# Editing a nanobody against a Rhodobacterales metal-binding protein

The target is a metal-binding protein from Rhodobacterales, or possibly one domain of it.

Target sequence: MRPEKGDAVISVCANCEGGVALYEALGALVGDEPLRLVPCMNACAQGGALAIREPGREAYLFGGVSAAMAPDLVTFLRLYRAAPKGRIEDARPMGALRHCLIGRIPA

Starting nanobody, numbered sequentially rather than by an antibody scheme: QVKLEESGGGSVQAGGSLRLSCAASGHIDSIYTMGWFRQVPGKEREGVARISGSVGVAWYADSVRDRFTISQDNAKNTVYLQMNSLKLEDTAIYYCTLLDLLIDDEGDRYSVWGQGTQVTVSS

Co-folded model of the target and the binder:
């Protein structure tokens, strides 16, 4: 269930309600993967905001993410790494996280 | 300065159980998790388990899932590793470590390590 280490960077909003808890949960699950705690920029209305980015791949922005969804983010990372250009076609394995997508940004 | 002290290692027959403890002392002013790595001589250290007690999240390596349980007391300064159904391949030096999540992700976030405790499983 643990994703392979890679170049994807996970940025978690510090100022969102539950953001620090989400960050801590992700840290436990992914260990020393590139995981950053960053200031929030306006995505906090429903709870934790986070972005996943890797050069040359689509970027993803999620909002309303809770610490309980941390395992779904691990699944996302596996799918993201496997997908050509990070473009995930089938979101069903991500469970509740799939409903938290705010946007995707083409590479 | 944070220090980690492991205890509970030893020898056991296959199928047996051991419980490791790791007590952290010193000032911890950070967002962190604690966990265990193990090392077989001649191989790289491998992660075994990690826990964040504040959010109730634990991670386990596939090789130990369902046999090992990591837990933490309410103060989050001591973690335990209950090792059940031990196998010969679990023989290793087990190291407690602290993952400091406020250290830059390009830095060495596994910032503190214990001295290691030997676990030997025999047939």
């Amino acid at each position: 269930m643990r994703p392979e280490k890679g170049d994807a960077v996970i940025s978690v909003c510090a100022n969102c309600e539950g953001g620090v808890a989400l960050y801590e949960a992700l840290g436990a699950l992914v260990g020393d993967e590139p995981l950053r705690l960053v200031p929030c920029m306006n995505a906090c209305a429903q709870g934790g905001a986070l972005a996943i980015r890797e050069p040359g791949r689509e970027a993803y922005l999620f909002g309303g993410v809770s610490a309980a969804m941390a395992p779904d983010l691990v699944t996302f990372l596996r799918l993201y790494r496997a997908a050509p250009k990070g473009r995930i076609e089938d979101a069903r394995p991500m469970g509740a996280l799939r409903h938290c997508l705010i946007g995707r940004i083409p590479a | 300065q944070v220090k980690l002290e492991e205890s509970g290692g030893g020898s056991v027959q296959a199928g047996g159980s051991l419980r490791l403890s790791c007590a952290a002392s010193g000032h911890i002013d950070s967002i962190y998790t604690m966990g265990w790595f193990r090392q077989v001589p001649g191989k790289e250290r491998e992660g075994v388990a990690r826990i964040s007690g504040s959010v109730g999240v634990a991670w386990y390596a596939d090789s130990v899932r369902d046999r090992f349980t990591i837990s933490q007391d309410n103060a989050k300064n001591t973690v335990y590793l209950q090792m059940n159904s031990l196998k010969l391949e679990d023989t290793a030096i087990y190291y407690c470590t602290l993952l400091d999540l406020l250290i830059d992700d390009e830095g060495d976030r596994y910032s503190v390590w214990g001295q290691g405790t030997q676990v030997t499983v025999s047939s």

Every structure and outcome here is a model's prediction, and none comes from an experiment.

## 1. R109Y

The starting nanobody is the first template. Its CDR3 residue R109 hydrogen-bonds to target Y23 and the backbone of L35. What happens with tyrosine here?

The variant ranks far worse, and the model cannot place it reliably. Tyrosine probably cannot reproduce the two bonds made by arginine's flexible, multi-donor side chain.

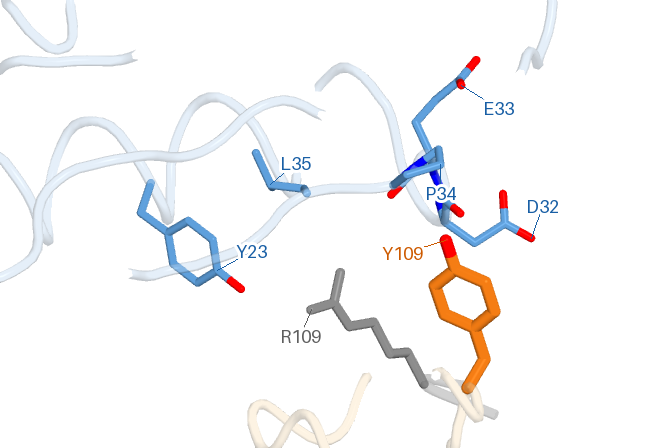
R109Y overlaid on the template's pose, with the old side chain gray, the new one orange and target residues, including Y23 and L35, blue. Only one of the repeated predictions is pictured each time, with dashes for its possible hydrogen bonds; the text goes by what most predictions agree on, which may be fewer bonds.

## 2. L99I

In CDR3, L99 rests against target G31. How does its isomer isoleucine compare?

The modelled interaction gets weaker. I99 holds no consistent contact, although binder Y110 gains a hydrogen bond to target D32. Branching nearer the backbone may leave the side chain poorly shaped to meet this loop.

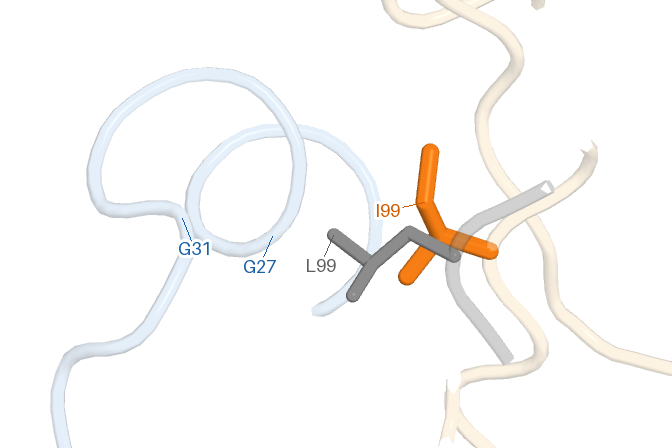
L99I near target G27 and G31.

## 3. R50Q

R50 in CDR2 hydrogen-bonds to the backbone of target A28 and L29 and lies against A28 and G31. What does glutamine do in its place?

The edit is computed to be strongly unfavorable, leaving no dependable pose. Exposed carbonyls near a helix's end suit a long, positive donor, and glutamine is probably too short and neutral to substitute.

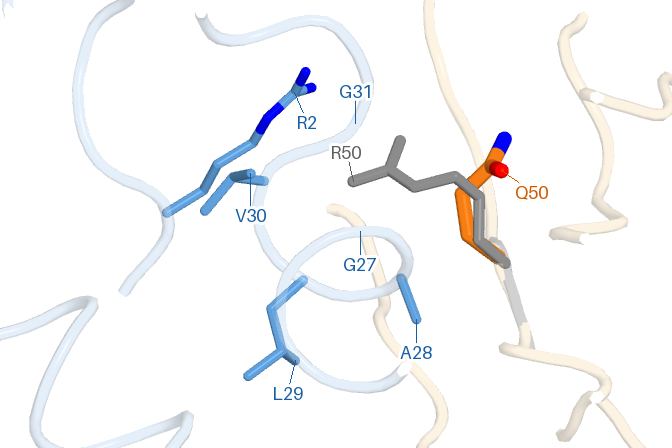
R50Q superimposed on the template's pose, by target A28, L29 and G31.

## 4. Y110L

The ring of CDR3 residue Y110 contacts target D32. How does leucine fare?

By the model, this variant is much less likely to bind, and its placement is uncertain. A flat ring with a polar tip may suit the acidic loop better than a branched hydrocarbon.

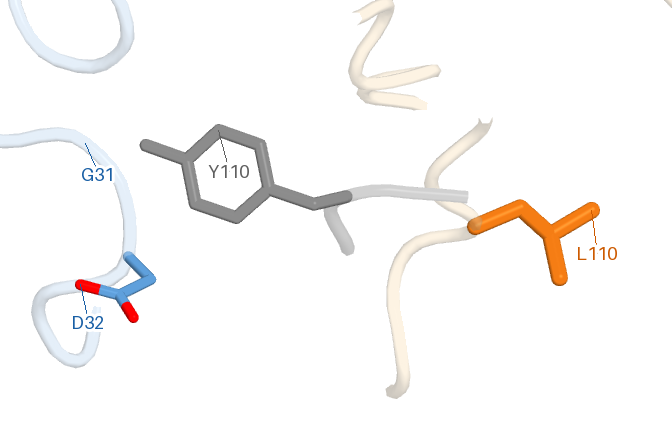
Y110L laid over the template's pose, beside target G31 and D32.

## 5. S54G

S54 in CDR2 hydrogen-bonds to target E24. What follows when glycine removes the side chain?

Predicted binding is far weaker, with no clear docking arrangement. Losing the hydroxyl is a likely cause, and glycine may also loosen the loop.

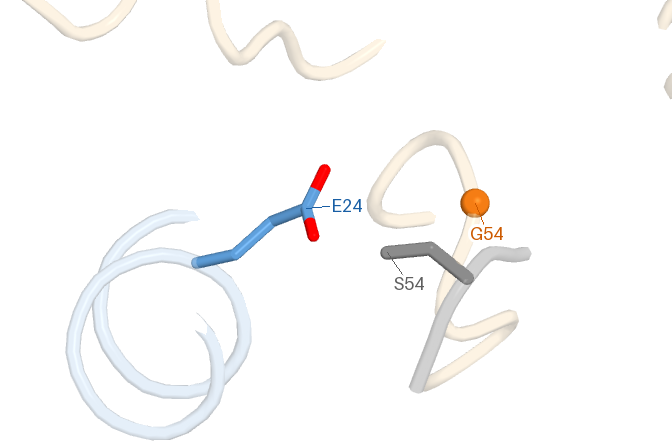
S54G overlaid on the template's pose, next to target E24.

## 6. Y110R

Binder Y110 lies against the negatively charged target D32. What if it becomes a positive arginine?

The variant ranks worse. No reliable pose emerges, so there is no evidence of a salt bridge. Together with the leucine result, this suggests that the ring's shape matters.

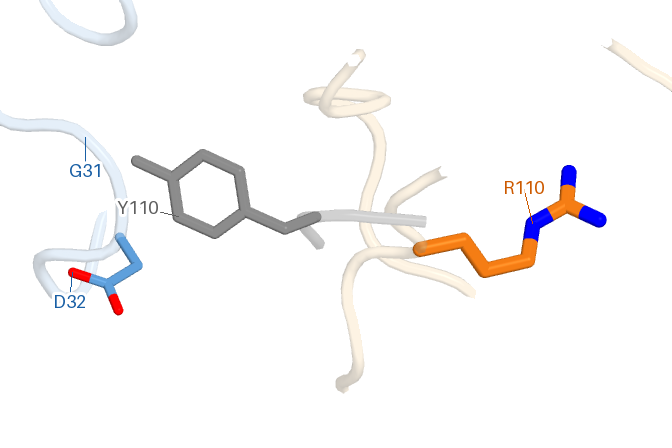
Y110R set on the template's pose, near target G31 and D32.

## 7. D105E

D105 in CDR3 touches target P34 and forms a salt bridge with R36. Does the extra methylene of glutamate matter?

The modelled interaction gets much weaker, and the complex is poorly defined. Since the charge is unchanged, side-chain length or aspartate's influence on loop shape may be responsible.

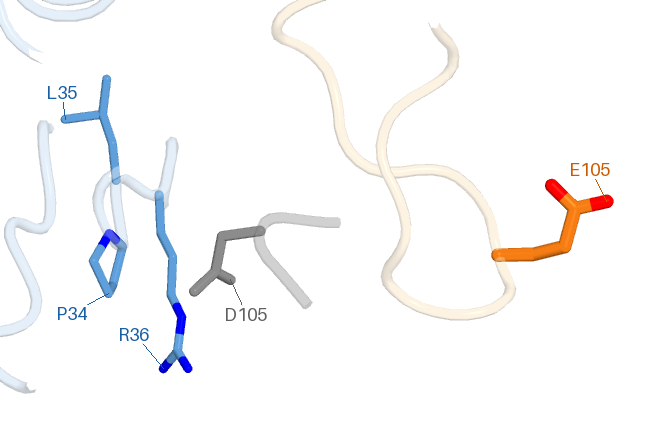
D105E superimposed on the template's pose, along target P34, L35 and R36.

## 8. T33Y

T33 in CDR1 sits against A28 on the target helix. How is tyrosine received there?

It is computed to be highly unfavorable, and the model settles on no trustworthy pose. The space facing the helix is probably too tight for a ring.

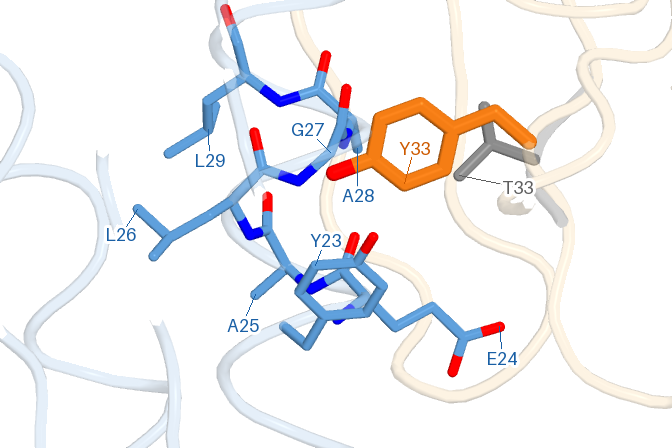
T33Y laid over the template's pose, facing target Y23 through L29.

## 9. L102E

L102 in CDR3 only grazes target L37. What comes of putting glutamate there?

The variant is predicted to bind more weakly. E102 finds no lasting partner. Binder V55 gains contact with target E24, and binder R109 a salt bridge to D32. However, three binder-to-target links disappear: the S52–E24 hydrogen bond, the L99–G31 contact and the D105–R36 salt bridge. A marginal residue apparently can influence how the whole interface sits.

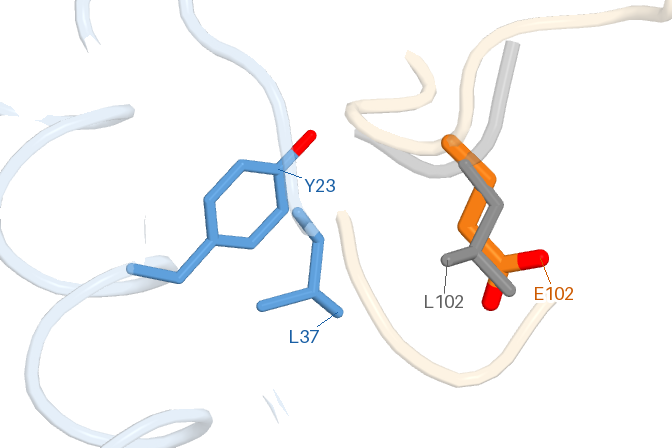
L102E near target Y23 and L37.

## 10. V55K

V55 in CDR2 touches target A21 and A25, close to the acidic E24. What does lysine bring?

This variant ranks far worse and cannot be positioned with confidence. The alanine patch probably prefers a compact, nonpolar neighbor, despite the nearby charge.

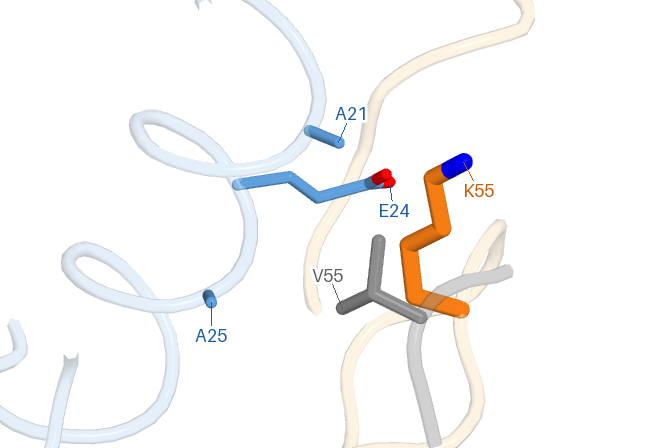
V55K overlaid on the template's pose, by target A21, E24 and A25.

## 11. T33V

Binder T33 contacts target A28. What if valine swaps its hydroxyl for a methyl group?

The variant ranks better and becomes the template. V33 still meets A28, and the backbone of binder G53 gains a hydrogen bond to target E24. Unlike tyrosine, valine preserves threonine's size, and its nonpolar surface plausibly matches alanine better.

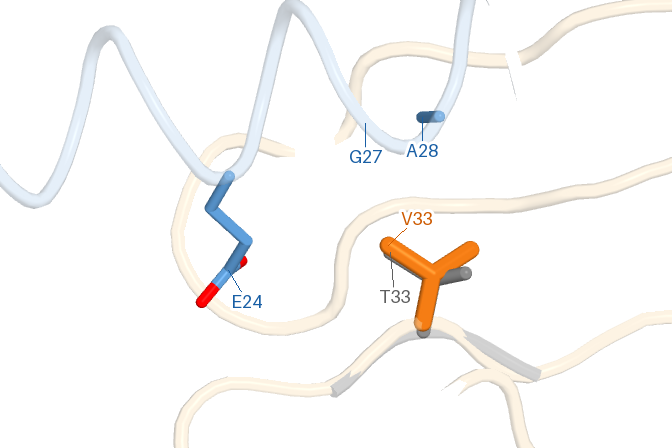
T33V facing target E24, G27 and A28.

## 12. S54R

In the template carrying T33V, binder S54 hydrogen-bonds to target E24 through both backbone and side chain. How does arginine compare?

By the model, binding becomes less likely. R54 keeps the backbone bond, forms a salt bridge with E24 and touches target V20 and A21. Meanwhile, binder D105 loses its packing against target R36, and binder R109 its bond to Y23. The bulkier residue may shift the nanobody at CDR3's expense.

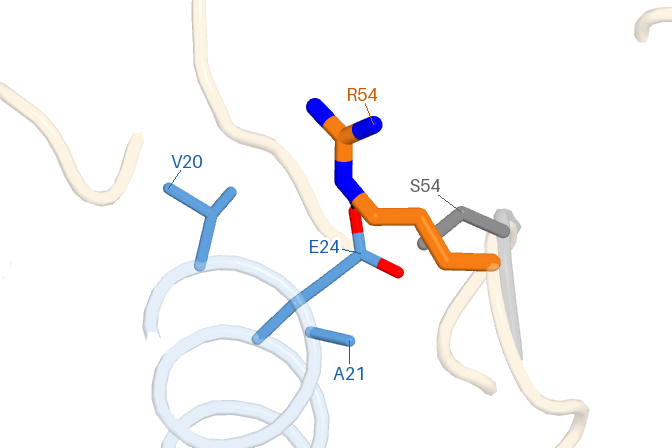
S54R beside target V20, A21 and E24.

## 13. V55L

Binder V55 now rests on target A21. What is the effect of leucine, also nonpolar but one carbon larger?

Predicted binding weakens sharply, and no convincing pose remains. As lysine also fares badly, valine's compact, branched shape seems to count beyond hydrophobicity alone.

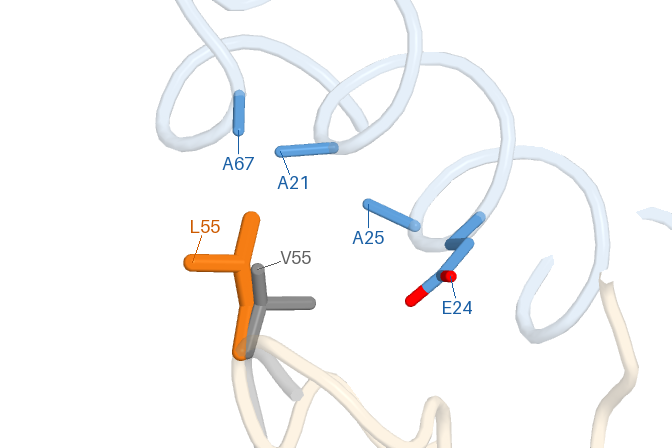
V55L with target A21, E24, A25 and A67.

## 14. R50L

Binder R50 still bonds to the backbone of target A28 and L29 and touches G31. How does a hydrophobic leucine do?

It ranks far worse, with the binding geometry unresolved. Leucine's side chain cannot donate hydrogen bonds and, like glutamine, lacks the reach and charge that this site appears to need.

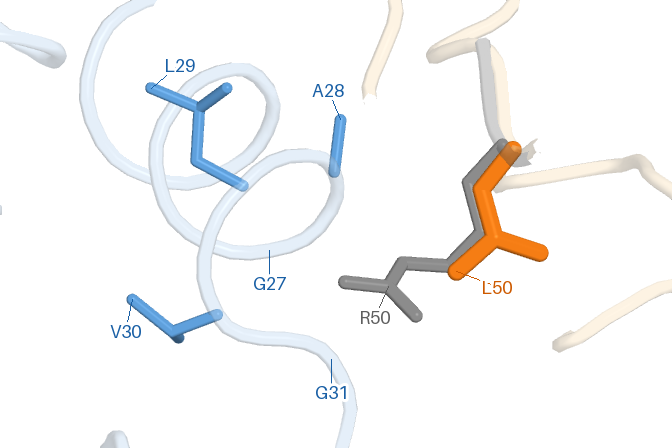
R50L set on the template's pose, near target A28, L29 and G31.

## 15. Y32K

Y32 in CDR1 makes only glancing contact with target E24. What happens with lysine?

The edit is computed to be unfavorable. K32 hydrogen-bonds to E24 through its backbone but forms no salt bridge. The contacts do not explain the decline.

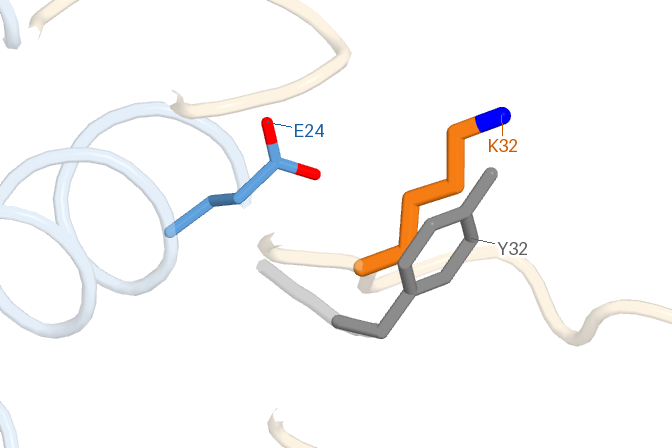
Y32K next to target E24.

## 16. E106Y

E106 in CDR3 just brushes target R36. What results from trading its charge for a tyrosine ring?

The variant is predicted to bind more tightly, so E106Y joins T33V in the template. Y106 lies against target P34 and R36, and binder L99 gains contact with D32. Binder D105 loses its packing and salt bridge with R36, and binder R109 its bond to Y23. The ring's broad contact with proline and arginine probably outweighs these losses.

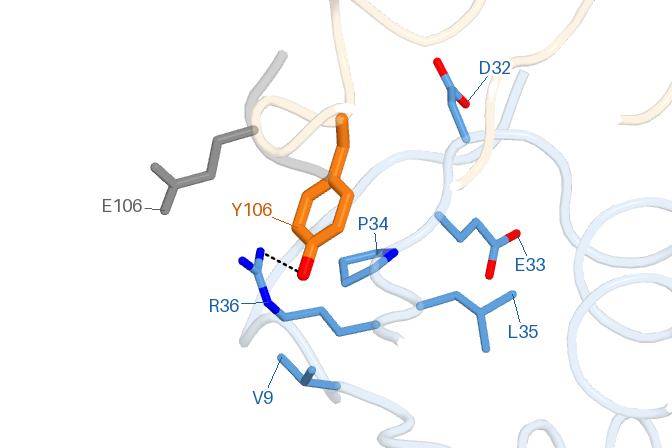
E106Y among target residues including P34 and R36.

## 17. Y106T

Binder Y106 covers target P34 and R36. How does threonine, smaller but also bearing a hydroxyl, perform?

The modelled interaction gets far weaker, with no reliable placement, and the template keeps Y106. A hydroxyl on a short side chain seemingly cannot replace the ring's reach and surface.

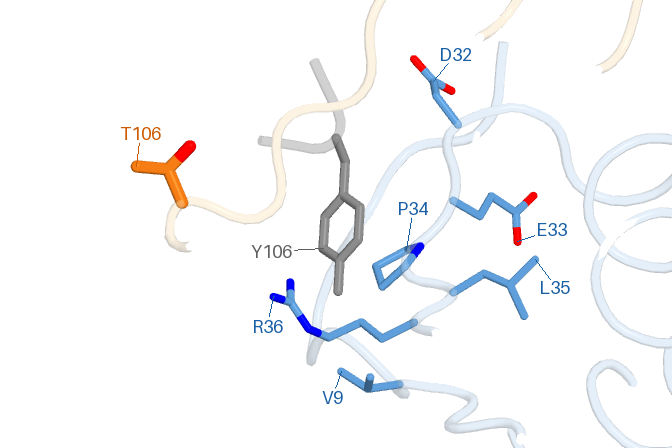
Y106T superimposed on the template's pose, near target P34 and R36.

## What this target wants from a binder

The best design is T33V/E106Y. It ranks far better than the starting nanobody, and its interface is predicted with moderate confidence.

Final sequence: QVKLEESGGGSVQAGGSLRLSCAASGHIDSIYVMGWFRQVPGKEREGVARISGSVGVAWYADSVRDRFTISQDNAKNTVYLQMNSLKLEDTAIYYCTLLDLLIDDYGDRYSVWGQGTQVTVSS

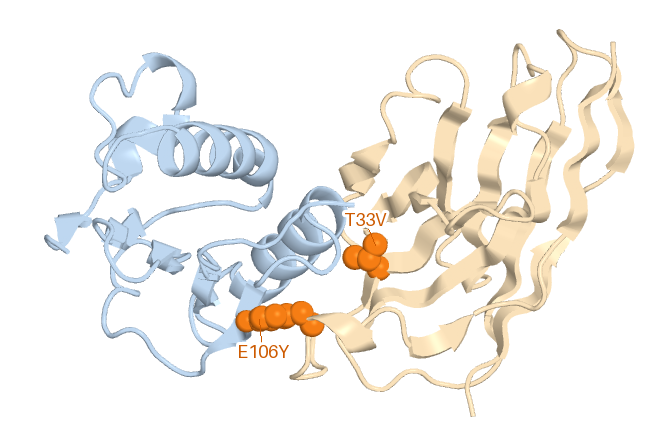
The whole final complex, with the target pale blue, the binder pale orange and the T33V/E106Y side chains as orange spheres.

Along the target helix from V20 to L29, the predictions favor closely fitting nonpolar side chains. Valine does best among the residues tried at binder positions 33 and 55. Binder I31, V57, W59 and L101 also line this helix, though no variant tests them.

Polar groups anchor that surface. The favored design holds target E24 with binder S52, S54 and the G53 backbone. It also keeps arginine at binder positions 50 and 109, bonding to the target backbone at A28 and L29, and at L35, respectively.

Across target G31 to R36, the model prefers leucine at binder position 99 and tyrosines at 106 and 110. Aspartate beats glutamate at 105 in the starting design, although its salt bridge is absent from the final one.

The predictions argue against enlarging binder residues 33 and 55, removing the S54 hydroxyl, or replacing the anchoring arginines and CDR3 tyrosines. They also discourage adding positive charge simply because target E24 or D32 is close, and assuming that lightly engaged binder residues such as Y32 and L102 are free to change.